# Reading an antibody interface with a phage LZ1 protein

The starting design is an antibody Fv, modelled with both its heavy chain (HC) and light chain (LC) against a largely acidic surface. Its target is the uncharacterized 14.8 kDa protein in the frd-Gp32 intergenic region of Enterobacteria phage LZ1.

Starting design: VH: EVTLKESGPALVKPTQTLTLTCTFSGFPFTTGTMGLGWIRQPPGKALEWLANIEEDDEKYYNPSLKNRLTISKDTSKNQVVLTMTNMDPVDTATYYCARFQKISVTVWGQGTMVTVSS VL: DIQMTQSPSSLSASVGDRVTITCLASEDIDYELAWYQQKPGKAPKLLIYAADNLQSGVPSRFSGSGSGTDYTLTISSLQPEDFATYYCQQKYGNSFTFGGGTKVEIK

Target: MEIGKKYELNPHRIKSFIDISSSNANMVGIIQENGGWFEVKSILSLDGFDYVTEIICANGEIYNDDGMGDDYFELSEEEFYCFREYKEPTSEEDKVEDKVYDVTKIHCIVDENNVDEIIELLRKTFKA

A model of the two together, with the target as the first chain:
């Protein structure tokens, strides 16, 4: 991770992040409740490991290692693999409540219970 | 910058309690780590985790040895202490103090050999 | 209970050889794995953390790969100082478990 770059949890690794430490569920909450991504503001290097010690969330809220209880935020370098660089949408249309990743193909099973949701997903993902 | 040094008896008789002390320097209890603890290695055999203790005094023990282990710390003395009850010749090993990150073990002491013998 | 199976238990190789050591977990450990080098009479030394991240100061000839239950340490071109015993280690929940070790010997 680098100061000034934006990151989000990899959806496939959220369970892994919480399994590393159960208190990491609080940091998942911080990220998800404040816009789903953050910018790295501070990094501490100690004993050959980097630690993210301050972030600014998508909504502008700041969290750091001085936070108390559920407001505490610190990432160890060993946890960085659970995250990926966040790429902002290229246009305002791409930002409309659709957190679409850079997707070129979707594989899904469609049934009566999800068809409307899948149609909306396809429209947002491929701008149809 | 974190250093760790083990101290304790080189020889213990069967059934006795082993007490090992780890004296540390630097700041091993930074938040975001799993603190300090102990790993042992019988001669010619694999490494085995025993226990670790965090800054907030949270403690974790190897489940197979939990009934025999107690870990504590005194940060004013720069010490972490392990006790292991009812020692047996199979417990003969080199005992390492170590600094635990969330996944890996990054700083190791030089180790202290403990022989359990009549 | 997660069990780690490390293979081979020993191997003989020459300087310049490519060496591959494997570690199999009994359950999906999702990259919560590290690799260590240990020379006789010395404490272990961390090589790789989180399956594929090289520790600072470790030569680039060392690499890690894998996912799920299957993980691999590779030495791309064996050097004289690389003859040692290698251990994998998993962390799952609050427990640390080491593999049985792989002794790399000169041929």
């Amino acid at each position: 991770m680098e100061i000034g770059k934006k990151y989000e949890l990899n959806p496939h690794r959220i369970k892994s992040f919480i399994d590393i430490s159960s208190s990491n569920a609080n940091m998942v909450g911080i990220i998800q409740e404040n816009g789903g991504w953050f910018e790295v503001k501070s990094i501490l290097s100690l004993d050959g490991f980097d630690y993210v010690t301050e972030i600014i969330c998508a909504n502008g809220e700041i969290y750091n290692d001085d936070g108390m209880g559920d407001d505490y935020f610190e990432l160890s370098e060993e946890e960085f693999y659970c995250f990926r660089e966040y790429k902002e949408p290229t246009s305002e249309e791409d930002k409309v409540e659709d957190k679409v990743y850079d997707v070129t193909k979707i594989h899904c099973i469609v049934d009566e219970n999800n068809v409307d949701e899948i149609i909306e997903l396809l429209r947002k993902t491929f701008k149809a | 910058e974190v250093t760790l040094k083990e101290s304790g008896p080189a020889l213990v008789k069967p059934t006795q309690t082993l007490t090992l002390t780890c004296t540390f320097s630097g700041f091993p209890f930074t938040t975001g780590t799993m603190g300090l603890g102990w790993i042992r290695q019988p001669p010619g055999k694999a490494l085995e985790w025993l226990a670790n203790i965090e800054e907030d005094d949270e403690k974790y023990y190897n489940p197979s040895l939990k009934n025999r282990l107690t870990i504590s710390k005194d940060t004013s003395k720069n010490q972490v202490v392990l006790t292991m009850t009812n020692m047996d010749p199979v417990d003969t090993a080199t005992y390492y103090c170590a600094r635990f990150q969330k996944i890996s073990v990054t700083v190791w002491g030089q180790g202290t050999m403990v022989t359990v013998s009549s | 209970d997660i069990q780690m199976t490390q293979s081979p238990s020993s191997l003989s190789a020459s300087v310049g050889d490519r060496v591959t050591i494997t570690c199999l977990a009994s359950e999906d450990i999702d990259y919560e794995l590290a690799w260590y080098q240990q020379k006789p009479g010395k404490a272990p030394k961390l090589l790789i953390y989180a399956a594929d991240n090289l520790q600072s100061g470790v030569p680039s000839r060392f690499s890690g790969s894998g996912s799920g239950t299957d993980y691999t340490l590779t030495i791309s071109s064996l050097q004289p100082e690389d003859f040692a015993t290698y251990y994998c280690q998993q962390k799952y929940g609050n427990s640390f478990t080491f593999g049985g070790g792989t002794k790399v010997e000169i041929k």

All structures, and all verdicts on binding, are computed rather than measured. Numbering is sequential along each chain. Binder residues are marked HC or LC, and unmarked residues are the target's.

In CDR-H3, HC R99 and HC K102 form salt bridges with D47 and E79, while the loop's backbone hydrogen-bonds to E78. CDR-H1 reaches L46, Y72 and E74. CDR-L1 lies along R13, S16, I20 and Y81, and the framework residue LC Y49 rests against F49, E77 and E78. Each mutant is built on, and compared with, the incumbent: the best design so far.

## HC T106M

Does this mutant enhance binding to the target?

Prediction: No, it slightly reduces binding, and the starting design stays.

Methionine keeps threonine's contact with F49 and also reaches D47. A nonpolar side chain may gain little from lying beside a carboxylate.

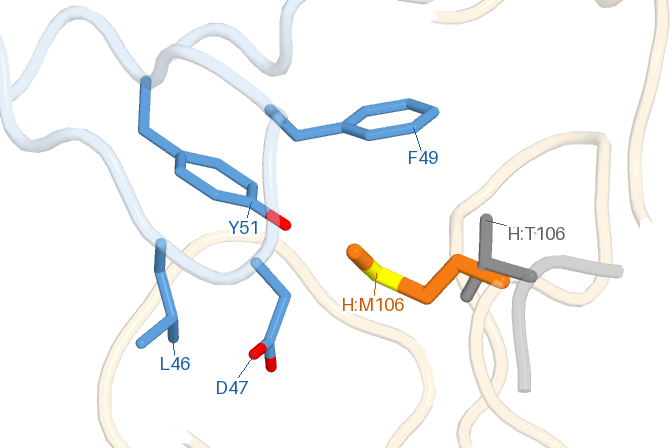
HC T106M near D47 and F49, with the old side chain gray, the new one orange and target residues blue. The close-ups each come from a single predicted structure, whose polar contacts are dashed; the text follows the consensus of the predictions, so the two can differ.

## HC G32K, T33S, Q101G and I103N

Is binding enhanced by these substitutions?

Prediction: No, it is essentially unaltered, so none is kept.

In CDR-H1, previously light contacts become hydrogen bonds from HC K32 to Y72 and HC S33 to E74. In CDR-H3, however, HC G101 gives up glutamine's contacts with F49 and Y51, and HC N103 loses the hydrophobic contact with I20. Gains and losses may cancel.

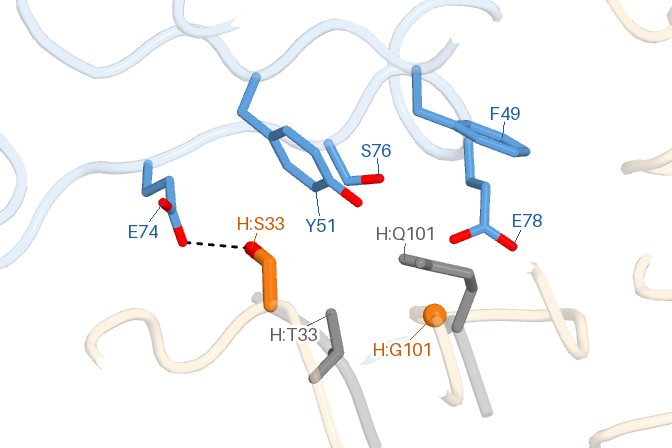
HC T33S and Q101G with F49, Y51, E74 and E78.

## HC T31K, G32H and K102W

Were the binder to carry these substitutions, how would it fare against the incumbent?

Prediction: Likely worse, and the incumbent stands.

HC K31 forms salt bridges with D65 and E74, and HC H32 bonds to N24 and E74. HC W102 covers more surface than lysine but loses the E79 salt bridge and the backbone bond to E78, which may outweigh those additions.

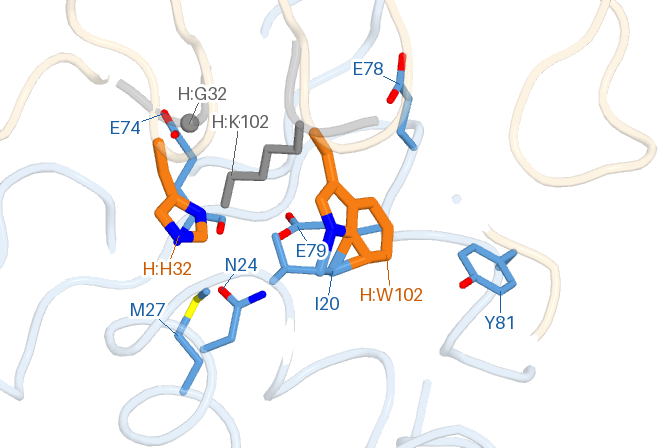
HC K102W and G32H with I20, N24, E74, E78 and E79.

## HC G32K and Q101G, LC G93S

Does this combination enhance binding?

Prediction: Yes, it enhances binding and becomes the incumbent.

HC K32 only grazes Y72, HC G101 sheds most of glutamine's contacts, and LC S93 loses glycine's faint touch on D19. Elsewhere, HC F27 meets L46 and HC V107 meets D47. These contacts do not readily explain the gain, and no single substitution can be credited.

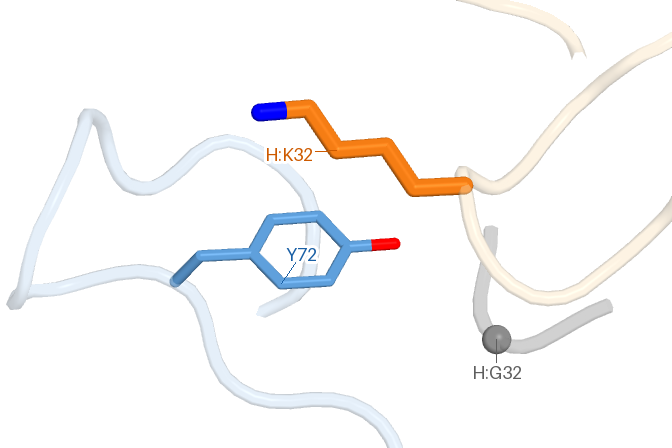
HC G32K beside Y72, with the old binder overlaid on the new pose.

## HC T33S and I103L

Is binding enhanced by this pair?

Prediction: No, it is essentially unaltered, and the incumbent remains.

Serine preserves threonine's hydrogen bond to E74, adding a backbone bond and contact with Y51. Leucine meets I20 and E78 as isoleucine does. Both swaps conserve their chemistry, which fits the outcome.

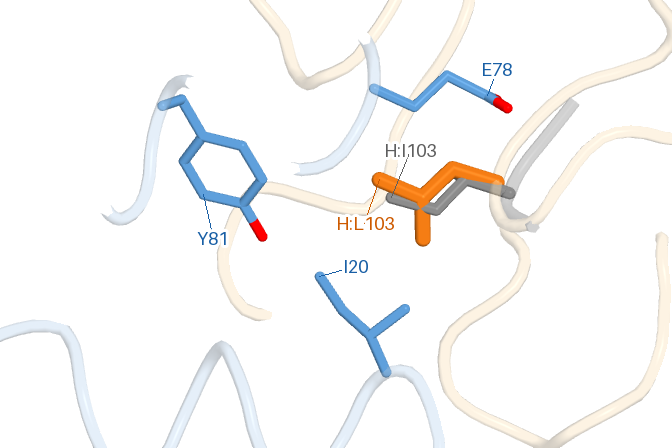
HC I103L with I20, E78 and Y81.

## LC E32K and Q55Y

How would a binder with these substitutions compare with the incumbent?

Prediction: Likely slightly better, so both carry forward.

In CDR-L1, LC K32 keeps the I20 contact, adds hydrogen bonds to Y81 and the S16 backbone, and replaces a negative charge near D19 with a positive one. In CDR-L2, LC Y55 extends glutamine's F49 contact to G48 and bonds to the D47 backbone. Either change could help.

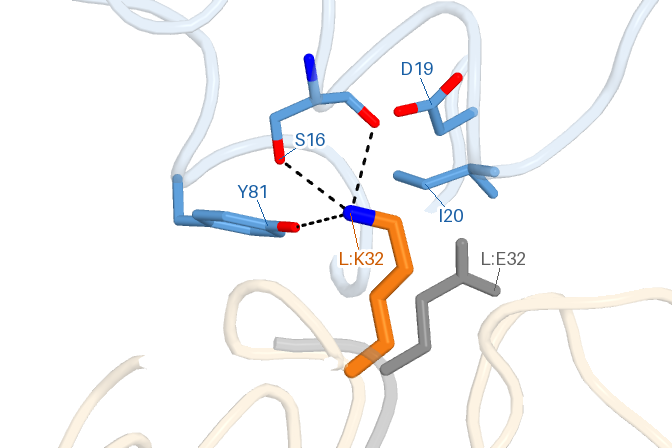
LC E32K with S16, D19, I20 and Y81.

## HC T31L, R99H and K102N, LC K32Q

Does this mutant bind the target more strongly?

Prediction: No, binding is reduced, and the mutant is set aside.

HC H99 loses the D47 salt bridge, and HC N102 trades the E79 salt bridge for hydrogen bonds. LC Q32 remains beside D19 but is uncharged, while HC L31 brings a nonpolar group to D65 and E74. Withdrawing positive charge from this acidic surface is a plausible cause.

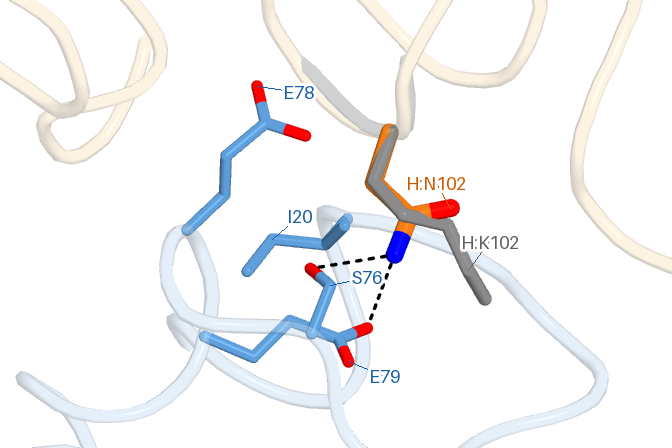
HC K102N with I20, S76, E78 and E79, the old binder overlaid on the new pose.

## LC Y92S

Is binding enhanced by this substitution?

Prediction: Yes, slightly, making this the incumbent.

In CDR-L3, serine still hydrogen-bonds to D19, without tyrosine's ring pressing against it. Meanwhile, LC D30 gains a salt bridge with R13 and no longer crowds the like-charged D19. The smaller side chain may let neighboring loops settle more comfortably.

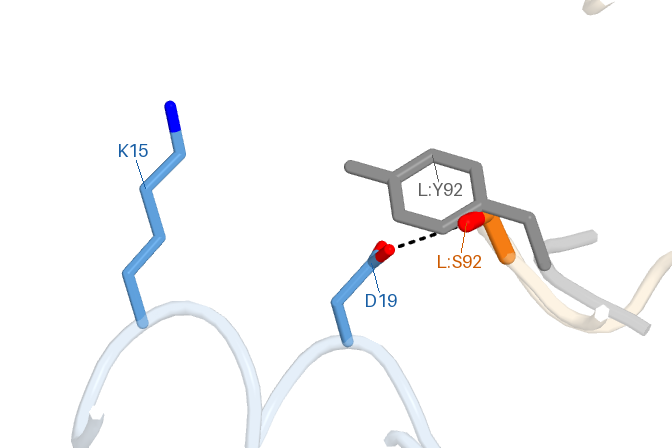
LC Y92S with K15 and D19.

## HC T33S and I103L, with the updated LC

Were the binder to carry this pair now, how would it fare?

Prediction: Likely on par with the incumbent, which stays.

HC S33 bonds to E74, whereas threonine here only brushes S23 and Y72, and HC L103 reproduces isoleucine's contacts. LC S93 loses its bonds to D19, perhaps offsetting the addition.

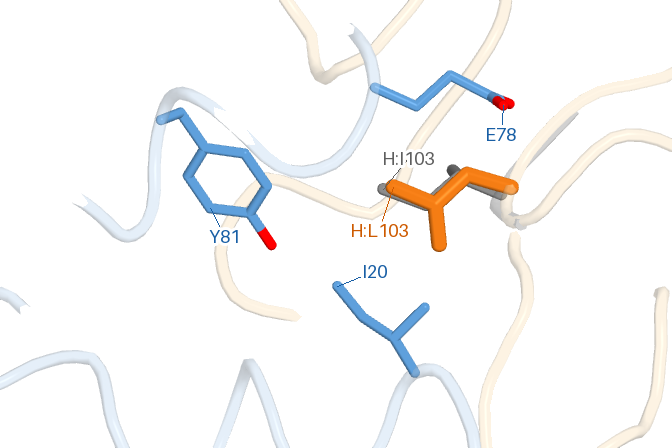
HC I103L beside I20, E78 and Y81.

## HC R99N and I103K

Does this pair enhance binding?

Prediction: No, it greatly reduces binding and is dropped.

HC N99 cannot sustain arginine's salt bridge with D47. HC K103 keeps isoleucine's contacts and adds hydrogen bonds to E78 and Y81, but places a charged residue against hydrophobic I20. Both the lost ion pair and the cost of stripping water from lysine could contribute.

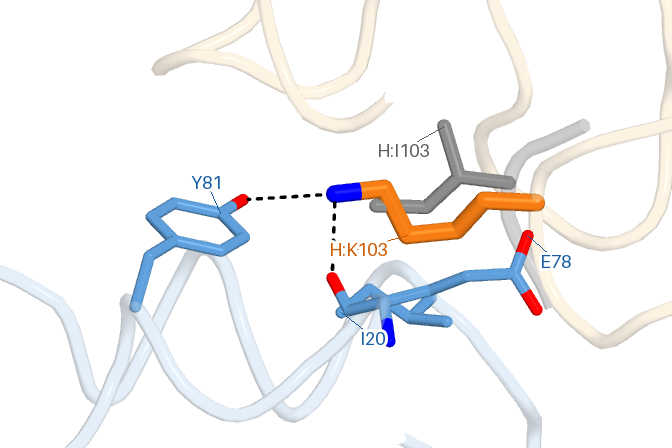
HC I103K with I20, E78 and Y81.

## HC E54Y, LC Y31E and Y55Q

Is binding enhanced in this mutant?

Prediction: No, it is slightly diminished, and the incumbent holds.

LC E31 gains a salt bridge with R13 but gives up tyrosine's packing against R13 and Y81. LC Q55 retains F49 while losing D47 and G48. HC position 54, in CDR-H2, makes no lasting contact either way, so the lost rings seem the likelier cause.

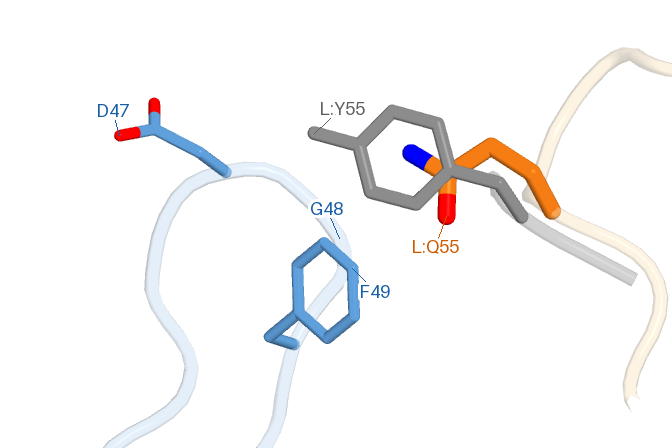
LC Y55Q with D47, G48 and F49.

## HC M34I and G35S, LC Y55Q and S95V

How would this combination fare against the incumbent?

Prediction: Likely worse, so it is not adopted.

HC M34 nestles against L46 and Y51, whereas isoleucine only skims Y51. LC Q55 again loses D47 and G48. HC position 35 and LC position 95 have no consistent target contact before or after. Thinner coverage of the stretch from L46 to Y51 may explain the decline.

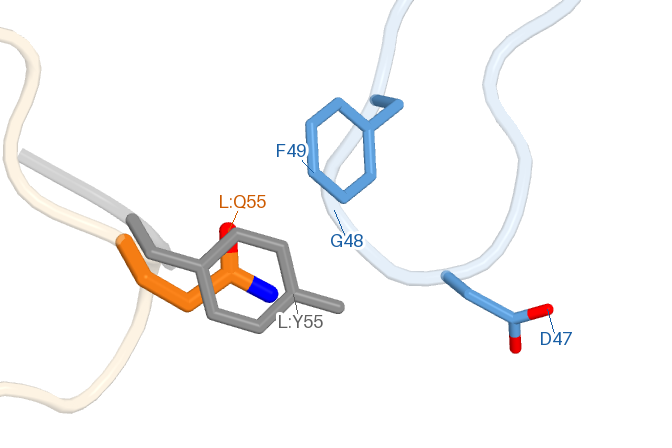
LC Y55Q beside D47, G48 and F49.

## HC T33S, E54Y, I103L and T106D

Do these substitutions enhance binding?

Prediction: Yes, they enhance binding, and all carry forward.

HC S33 gains contact with Y51 and a bond to E74. HC L103 and HC D106 keep their predecessors' partners, and HC Y54 stays off the target. Since HC T33S with I103L was neutral earlier, HC T106D, HC E54Y or the combination may be responsible, though the contacts do not show how.

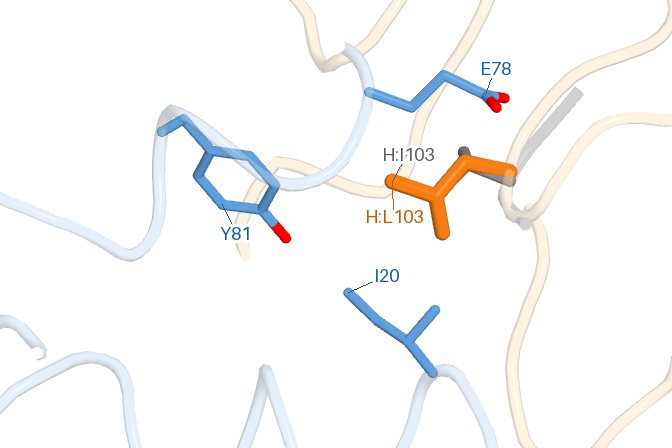
HC I103L against I20, E78 and Y81.

## HC L103I and D106S

Is binding enhanced by these swaps?

Prediction: No, it is diminished, and the incumbent stands.

HC I103 matches leucine's contacts, but HC S106 scarcely reaches F49, and HC T31 loses its bond to E74. Isoleucine and leucine looked interchangeable earlier, which points tentatively to the loss of aspartate.

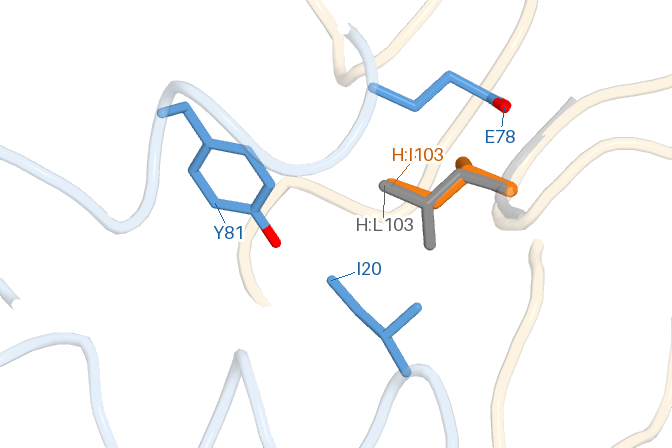
HC L103I with I20, E78 and Y81.

## The resulting design

The overall best is the HC T33S, E54Y, I103L and T106D mutant, which also inherits HC G32K and Q101G and LC E32K, Q55Y, Y92S and G93S. It is predicted to bind far better than the start, with a confidently modelled interface.

Final design: VH: EVTLKESGPALVKPTQTLTLTCTFSGFPFTTKSMGLGWIRQPPGKALEWLANIYEDDEKYYNPSLKNRLTISKDTSKNQVVLTMTNMDPVDTATYYCARFGKLSVDVWGQGTMVTVSS VL: DIQMTQSPSSLSASVGDRVTITCLASEDIDYKLAWYQQKPGKAPKLLIYAADNLYSGVPSRFSGSGSGTDYTLTISSLQPEDFATYYCQQKSSNSFTFGGGTKVEIK

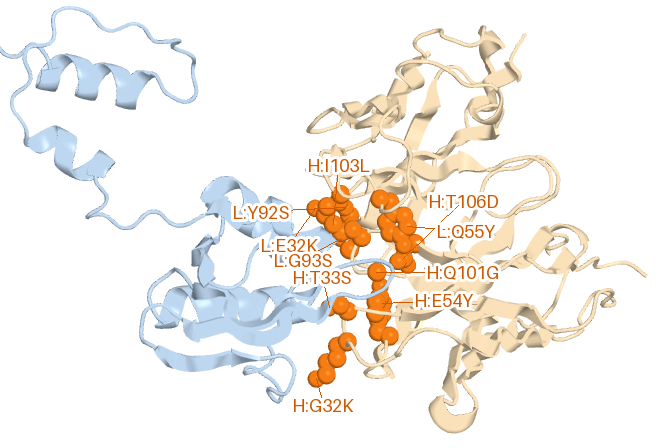
The final complex, with the target pale blue, the binder pale orange and substituted side chains as orange spheres.

## What this target wants

The predictions favor positive side chains facing particular acids: HC R99 at D47, HC K102 at E79 and LC K32 at D19. Conversely, LC D30 pairs with R13. The backbone of HC positions 102 to 104 holds E78, with leucine or isoleucine at HC position 103 against I20, and small hydroxyl residues at HC positions 31 and 33 bond to E74.

The favored design also has tyrosines at LC positions 31, 49 and 55 covering Y81 and F49, a small serine at LC position 92 and, less certainly, aspartate at HC position 106.

The predictions discourage giving up the CDR-H3 salt bridges, thinning contacts around L46 to Y51, and placing methionine at HC position 106 or, possibly, lysine at HC position 103. Most of this advice is inferred from grouped substitutions, and extra contacts alone do not reliably improve predicted binding.